# Side-chain changes in a minibinder against a DsbD N-terminal domain protein

The site studied here posed a problem of recognizing loops rich in sulfur and poor in charge. Much of its surface consisted of flexible methionine side chains and exposed peptide backbone, with arginines on the adjoining strands, so a binder had to accommodate nonpolar and polar groups lying close together. The target was a thiol:disulfide interchange protein DsbD N-terminal domain-containing protein from Flavobacteriaceae. All structures and binding outcomes described here were computed, not measured.

Target sequence: MKPTFLFLTLSMFAFMGFSQEEYPVKWKQSSEAIDELTYSVQFEAQIDEPYHIYPQGANSGGMGMPTRFLFDENPNLIIIGSTEEKGVEESKSKPKSYYKKKVKFTQVVKLKEHTETTFKATVRFMACTKQMCLLPASKEFKIILGQ

Starting design: PKYRVREGESVSKDGKFYNVRFRLSEIDNPENSVIFGTTKLTKEAAEKYIKAMSEFLKERIKELEQ

The two are predicted to dock like this:
């Protein structure tokens, strides 16, 4: 129960939860045209020590949670192939593999028509230490293509 | 395999901070387990964390048991 109703109520919702600690993963996005209609879109996780996140794939992360991308449907977009990943894997225990520090995910997409198109993606991910996993998180991306 | 979740909660001596822990384990192989949790939560944050983690773990078990 917070005593003040005015401006602190809005701020309080923004900072509730994990006390003084922000989630230890930050994301960057970029895109590059491969040709007139085809784009390479990159999503890069930057991961604070001592945390790690997991590769994609149904069984990655053991009983934790694999990283998973969801792409919104768009009538002008075609998703080409799978989301590729590249990073420094570190695994001390079979069958676990995970990424520390940095990992880049790359998705190729193609426009049906050369017109301004918003590519929306959501990544679900979970940061863990060797001892404990945090609540899973999501990040939404909006990438403008066809400009 | 089948899985279960056990929840644990503790409160600091001064009553101000809550620690919450969930253990997800394989029923027939309980050494195969992972701990979810966080520490030093206010009471309100702990209640929200428990609700969110419980919902997540219910869905995660469905995925694992496929």
């Amino acid at each position: 129960m917070k005593p003040t109703f005015l401006f602190l109520t809005l701020s309080m919702f923004a900072f509730m939860g994990f006390s003084q600690e922000e989630y230890p993963v930050k994301w960057k996005q970029s895109s590059e045209a491969i040709d007139e209609l085809t784009y390479s879109v990159q999503f890069e996780a930057q991961i604070d020590e001592p945390y790690h996140i997991y590769p994609q794939g149904a069984n990655s992360g053991g009983m934790g949670m694999p990283t998973r991308f969801l792409f919104d449907e768009n009538p002008n977009l075609i998703i080409i192939g799978s989301t590729e990943e590249k990073g420094v894997e570190e695994s001390k225990s079979k069958p676990k593999s995970y990424y520390k520090k940095k990992v880049k995910f790359t998705q190729v997409v193609k426009l049906k028509e050369h017109t301004e198109t918003t590519f929306k993606a959501t990544v679900r991910f979970m940061a863990c230490t060797k001892q404990m996993c945090l609540l899973p998180a999501s990040k939404e991306f909006k990438i403008i293509l066809g400009q | 395999p089948k899985y279960r979740v056990r929840e644990g909660e503790s409160v600091s001596k001064d009553g101000k901070f809550y620690n919450v822990r969930f253990r997800l384990s394989e029923i027939d192989n309980p050494e195969n387990s992972v701990i979810f949790g966080t520490t030093k939560l206010t009471k309100e944050a702990a209640e929200k964390y428990i609700k969110a983690m419980s919902e997540f773990l219910k869905e995660r078990i469905k995925e694992l048991e496929q």

The starting design was a 66-residue minibinder with three strands and a helix. In its model, the third strand paired with the backbone of target Cys133, several side chains gathered around target Met63, and the helix lay across target Met65, Leu135 and Pro136. Each step mutated the incumbent, meaning the best design so far, and was compared with it. All mutations refer to the binder.

Step 1. The mutation p.Gly37Phe changed a third-strand glycine whose backbone was hydrogen-bonded to that of target Cys133. Predicted binding was reduced, and the starting design remained the incumbent. The variant could not be placed reliably on the target. Glycine lets neighboring chains approach closely, so a phenyl ring probably obstructed the strand pairing.

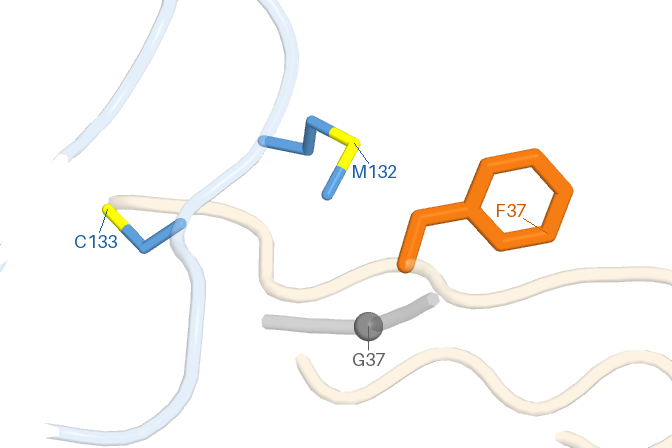
The mutation p.Gly37Phe beside target Met132 and Cys133, with the old residue in gray, the new one in orange and target residues in blue. Dashes in these pictures mark polar contacts in a single prediction; only those that persist from model to model count as bonds in the text.

Step 2. In the helix, p.Ala45Gln replaced a residue with no persistent target contact. Predicted binding was essentially unchanged, and the mutation was not kept. Gln45 only grazed target Phe18 and Gln20, while binder Tyr49 came to rest against target Leu135. These additions apparently contributed little.

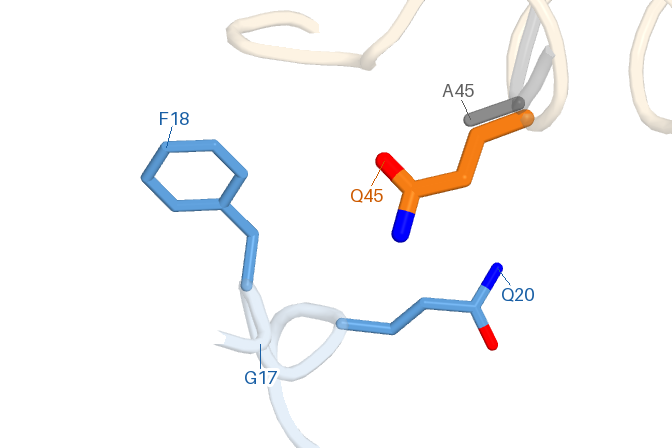
The mutation p.Ala45Gln with target Gly17, Phe18 and Gln20.

Step 3. Two mutations, p.Thr38Trp and p.Arg60Asn, were made together. Thr38 on the third strand had brushed target Met132, and Arg60 on the helix had hydrogen-bonded to the backbone of target Gly64. The pair was expected to hurt binding and was discarded. No dependable bound arrangement emerged. Tryptophan may have crowded the paired strand, or asparagine may have been too short to reach the loop, but the two effects could not be separated.

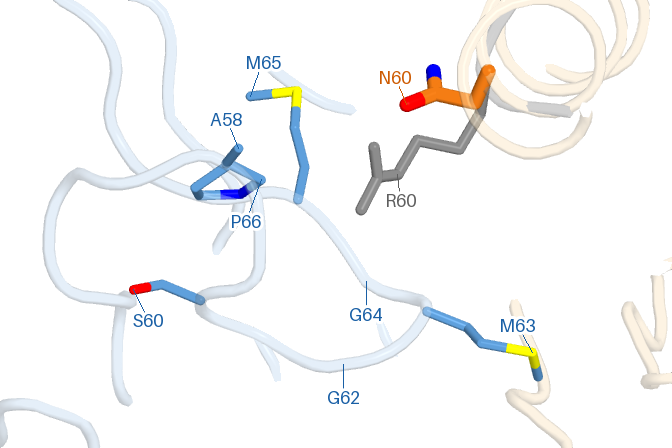
The mutation p.Arg60Asn, overlaid on the earlier design's pose, near target Gly62, Met63, Gly64, Met65 and Pro66.

Step 4. The mutation p.Glu26Ala removed a charge from the second strand, where glutamate had made marginal contact with target Met63. This left predicted binding about the same, and the incumbent stood. Ala26 was equally peripheral to that methionine, suggesting that the carboxylate had done little at the interface.

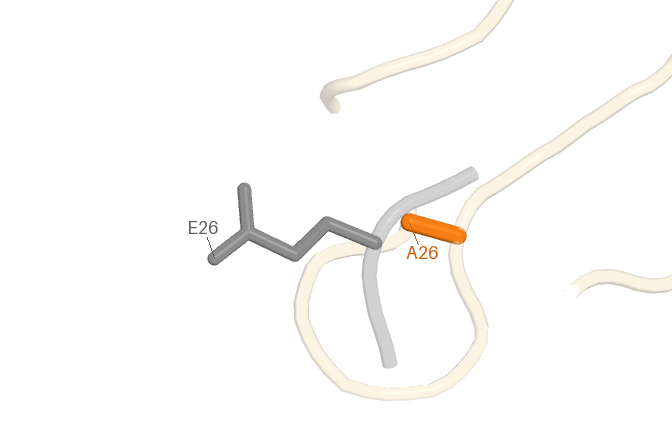
The mutation p.Glu26Ala, with no target residue near enough to be drawn.

Step 5. The mutations p.Asn32Lys and p.Phe36Tyr altered a loop residue that skimmed target Met63 and a third-strand ring that lay against target Met126 and Cys133. Together they were expected neither to help nor to hurt, and neither was retained. Lys32 stayed at the fringe. Tyr36 preserved the ring's contacts and added a hydrogen bond to the backbone of target Met63, and binder Tyr49 again met target Leu135. The new bond may merely have repaid the cost of taking a hydroxyl out of water.

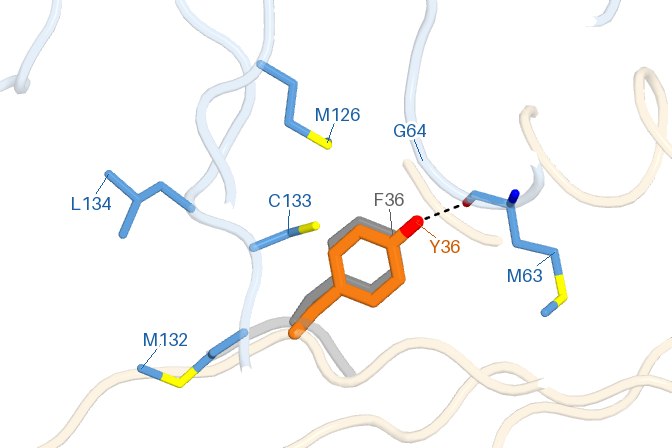
The mutation p.Phe36Tyr with target Met63, Gly64, Met126 and Cys133.

Step 6. The mutations p.Tyr3Leu and p.Leu24Tyr exchanged side chains between the first and second strands, both of which had pressed against target Met63. Predicted binding was reduced, so the exchange was dropped. The variant's position on the target was uncertain. Losing the ring at position 3 or adding a phenol at position 24 could have disturbed the surface around the methionine, and neither change was tested alone.

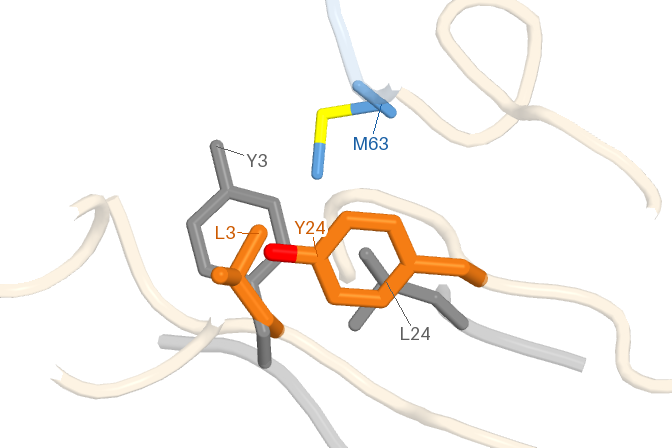
The mutations p.Tyr3Leu and p.Leu24Tyr around target Met63.

Step 7. The mutations p.Leu24Phe and p.Val34Met enlarged residues on the second and third strands that both contacted target Met63. Predicted binding was greatly improved, and this variant became the incumbent. Both new side chains still met that methionine, and Met34 also reached target Cys133. Elsewhere, binder Phe36 gained contact with target Gly64, and binder Tyr49 lay against target Leu135 and hydrogen-bonded to its backbone. The long, flexible Met34 plausibly helped by spanning the two target loops, although the credit belonged to the pair.

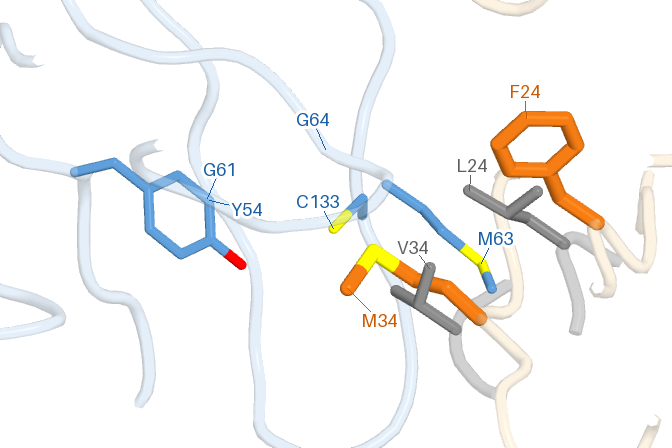
The mutations p.Leu24Phe and p.Val34Met with target Tyr54, Met63, Gly64 and Cys133.

Step 8. Two helix residues were shortened by p.Ala52Gly and p.Glu55Ala. Ala52 had rested on target Leu135, whereas Glu55 had no lasting contact. The result was a large reduction in predicted binding, and both were rejected. Gly52 scarcely reached the leucine, Ala55 remained out of contact, and binder Tyr49 lost its hydrogen bond to the same leucine. Glycine both removes a methyl group and tends to destabilize helices, which made it the likelier cause, though it was not isolated.

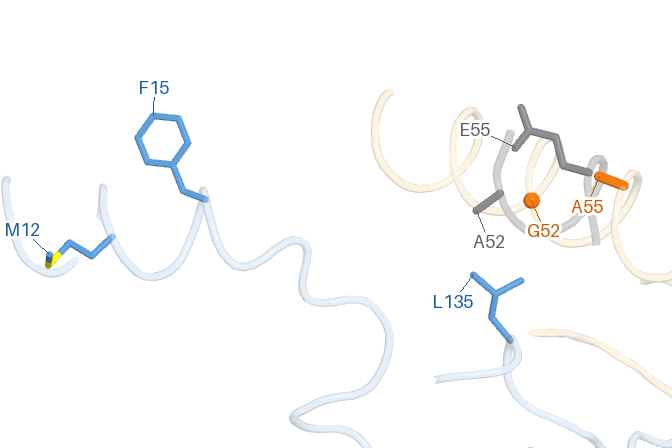
The mutations p.Ala52Gly and p.Glu55Ala with target Met12, Phe15 and Leu135.

Step 9. The mutation p.Lys51Arg exchanged one positive side chain for another at a helix position with no regular target contact. Predicted binding was unchanged, and lysine was kept. Arg51 did not engage the target either, which probably explained the tolerance. Binder Arg60 lost a hydrogen bond to the backbone of target Met63 without evident cost.

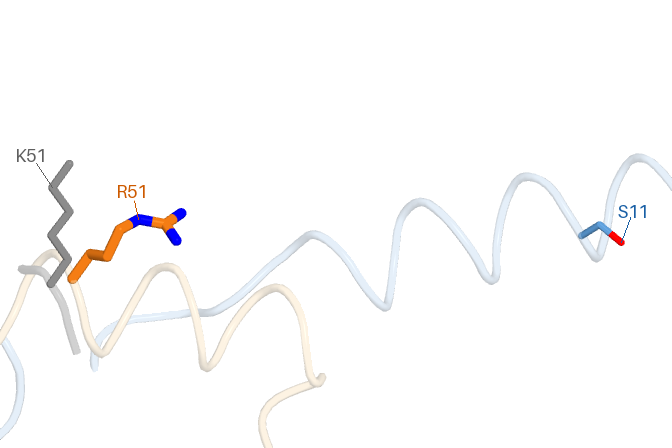
The mutation p.Lys51Arg near target Ser11.

Step 10. On the first strand, p.Gly8Phe added a ring where glycine had made no sustained contact with the target. It was expected to hurt binding severely and was not adopted. Phe8 also stayed clear of the target, yet binder Tyr49 and Arg60 lost their hydrogen bonds to the backbones of target Leu135 and Met63, respectively. Local contacts did not explain the result. The binder's own fold may have needed glycine's small size or backbone freedom.

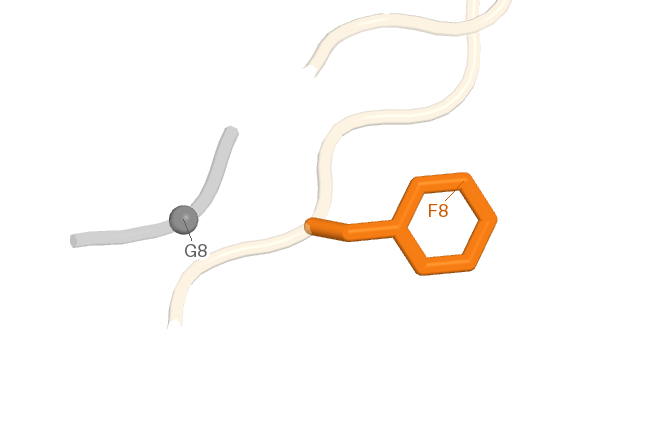
The mutation p.Gly8Phe, with no target residue within drawing distance.

Step 11. The mutation p.Phe36Thr replaced the third-strand ring that contacted target Gly64, Met126 and Cys133. Predicted binding was sharply reduced, leaving the incumbent in place. Thr36 touched only the cysteine, hydrogen-bonding to its backbone, and the binder shifted so that its Met34 met target Met126. Binder Ile35 lost contact with target Met132, Gly37 lost its pairing with target Cys133, and Tyr49 lost its bond to target Leu135. A small polar residue apparently could not fill the ring's space or hold the strand in position.

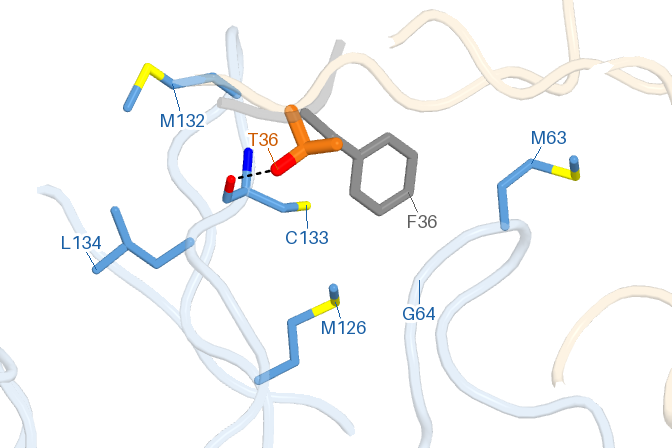
The mutation p.Phe36Thr with target Gly64, Met126, Met132 and Cys133.

Step 12. The mutation p.Ile35Thr affected a third-strand residue that lay against target Met132 and paired through its backbone with target Cys133. No appreciable change in binding was predicted, and isoleucine stayed. Thr35 maintained both interactions. The backbone probably mattered most here, and threonine shares isoleucine's strand-favoring β-branched shape.

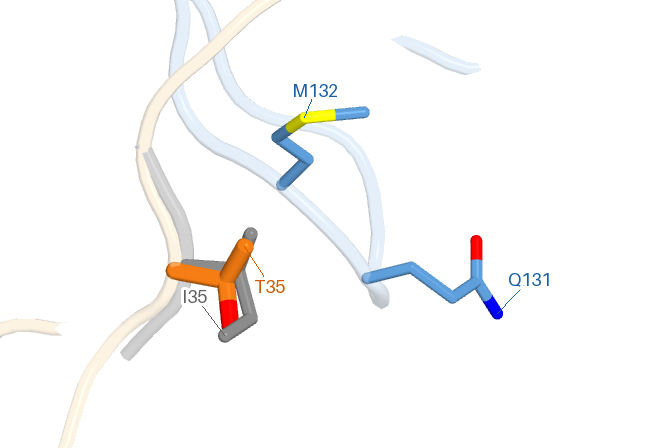
The mutation p.Ile35Thr beside target Gln131 and Met132.

Step 13. Near the end of the helix, p.Leu64Lys put a charge in place of a leucine that leaned on target Met63. Predicted binding was much reduced, and the variant was set aside. Lys64 gave up that contact and hydrogen-bonded to the backbone of target Gly62. Binder Met34 gained contacts with target Gln131 and Met132, and Ile35 paired with target Gln131. Binder Arg60 no longer sat close to target Arg68, but it lost its bond to target Met63, as did Tyr49 to target Leu135. The new interactions seemingly could not replace nonpolar cover for the methionine.

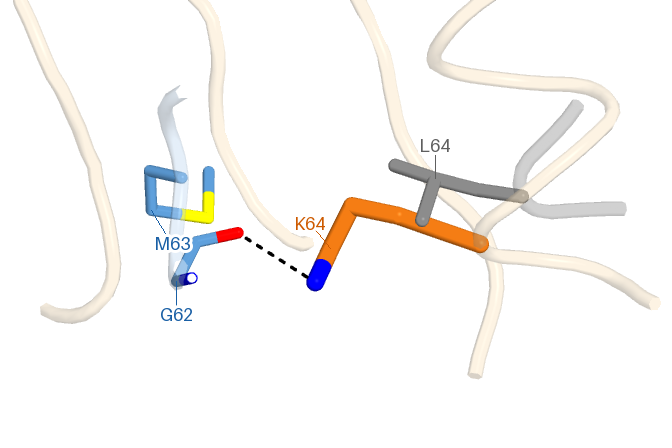
The mutation p.Leu64Lys with target Gly62 and Met63.

Step 14. The mutation p.Phe36Val returned to the ring contacting target Gly64, Met126 and Cys133, this time with a nonpolar replacement. It was expected to hurt binding greatly, and phenylalanine was retained. Val36 reached only the cysteine, and the bond from binder Tyr49 to target Leu135 disappeared. Taken with threonine and tyrosine, this suggested that position 36 needed the reach and broad face of a ring, and that hydrophobicity alone was insufficient.

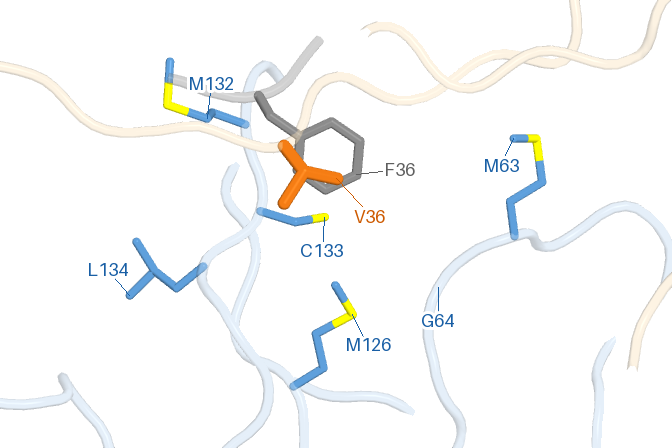
The mutation p.Phe36Val with target Gly64, Met126 and Cys133.

Step 15. The mutation p.Arg60Tyr replaced a helix arginine that hydrogen-bonded to the backbone of target Gly62, Met63 and Gly64 while lying near the like-charged target Arg68. Predicted binding was improved, making this variant the incumbent. Tyr60 hydrogen-bonded to the backbone of target Met63, Gly64 and Met65 and packed against Met65, although binder Phe36 lost contact with target Gly64. Tyrosine probably suited the loop because it kept a long polar reach, added nonpolar surface and removed the repulsion. Asparagine in step 3 had also been neutral, but offered neither the reach nor the ring.

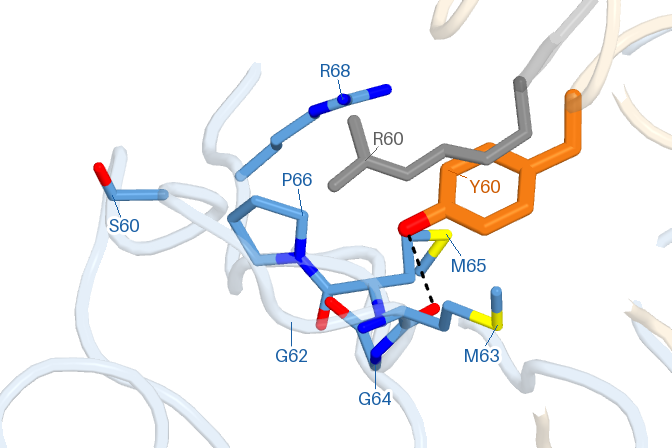
The mutation p.Arg60Tyr with target Gly62, Met63, Gly64, Met65 and Arg68.

Step 16. The mutations p.Ile35Val and p.Ser54Lys were combined. Ile35 had contacted target Met132 and paired with target Cys133, while Ser54 on the helix had no stable contact. Predicted binding was effectively unchanged, and neither was carried forward. Val35 preserved both interactions and Lys54 added none, consistent with position 35 accepting different β-branched residues.

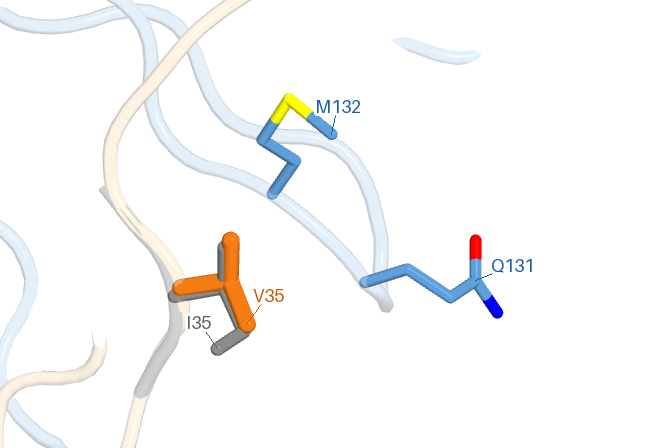
The mutation p.Ile35Val beside target Gln131 and Met132.

Step 17. The mutation p.Phe24Ser removed the second-strand ring that lay against target Met63. It was expected to help binding, and the variant became the incumbent. Ser24 hardly touched the methionine, but binder Leu64 regained contact with it. Removing the ring may have let the helix settle more closely. Phe24 was thus dispensable by this stage, which pointed to Met34 as the likelier source of the gain in step 7.

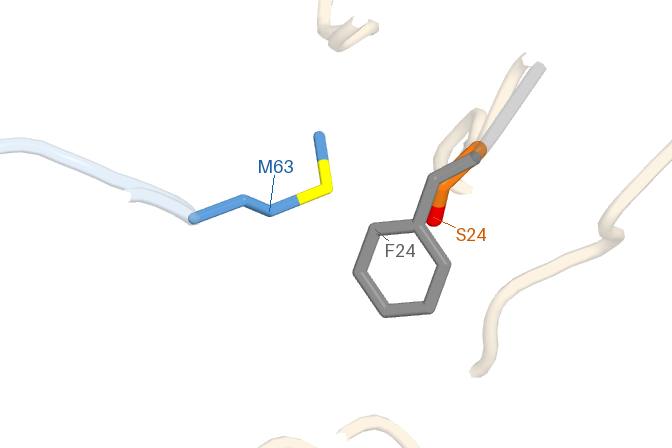
The mutation p.Phe24Ser beside target Met63.

The design from step 17 was the best overall. It differed from the start by p.Leu24Ser, p.Val34Met and p.Arg60Tyr, its predicted binding was greatly improved, and its interface was modelled with confidence.

Final design: PKYRVREGESVSKDGKFYNVRFRSSEIDNPENSMIFGTTKLTKEAAEKYIKAMSEFLKEYIKELEQ

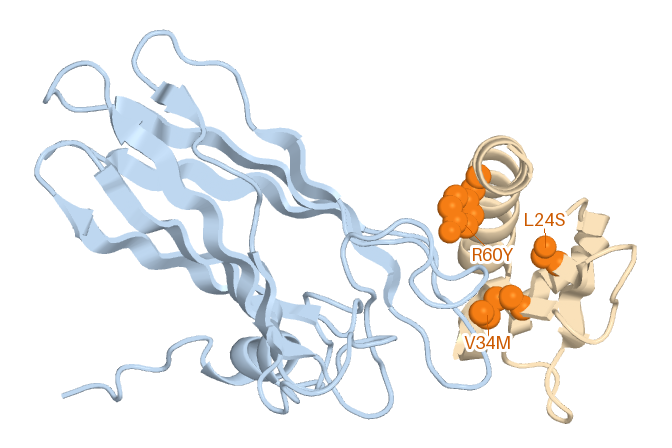
The final complex, with the target in pale blue, the binder in pale orange and side chains that differ from the start as orange spheres.

Overall, the predictions favored a binder that paired a strand with target Cys133 and covered the nearby methionines with nonpolar surface. On that strand, they favored methionine at position 34, an aromatic ring at 36 reaching target Met126, and glycine at 37, while position 35 accepted isoleucine, valine or threonine. Target Met63 was covered by binder Tyr3, Met34, Tyr60 and Leu64, with serine preferred to phenylalanine at position 24.

On the helix, the predictions favored tyrosine at position 60, able both to bond to the target loop's backbone and to pack on target Met65. Binder Tyr49, Ala52 and Met53 surrounded target Leu135, and Tyr49's hydrogen bond to it was lost in every large predicted decline, whether as cause or symptom. Binder Phe56 covered target Met65, Met126 and Pro136, and binder Glu63 formed a salt bridge with target Arg68, though neither position was varied. The predictions argued against small residues at position 36, bulky replacements for Gly8 or Gly37, lysine at 64, and probably glycine at 52 or a positive charge near target Arg68. An added hydrogen bond was not expected to compensate for lost nonpolar packing.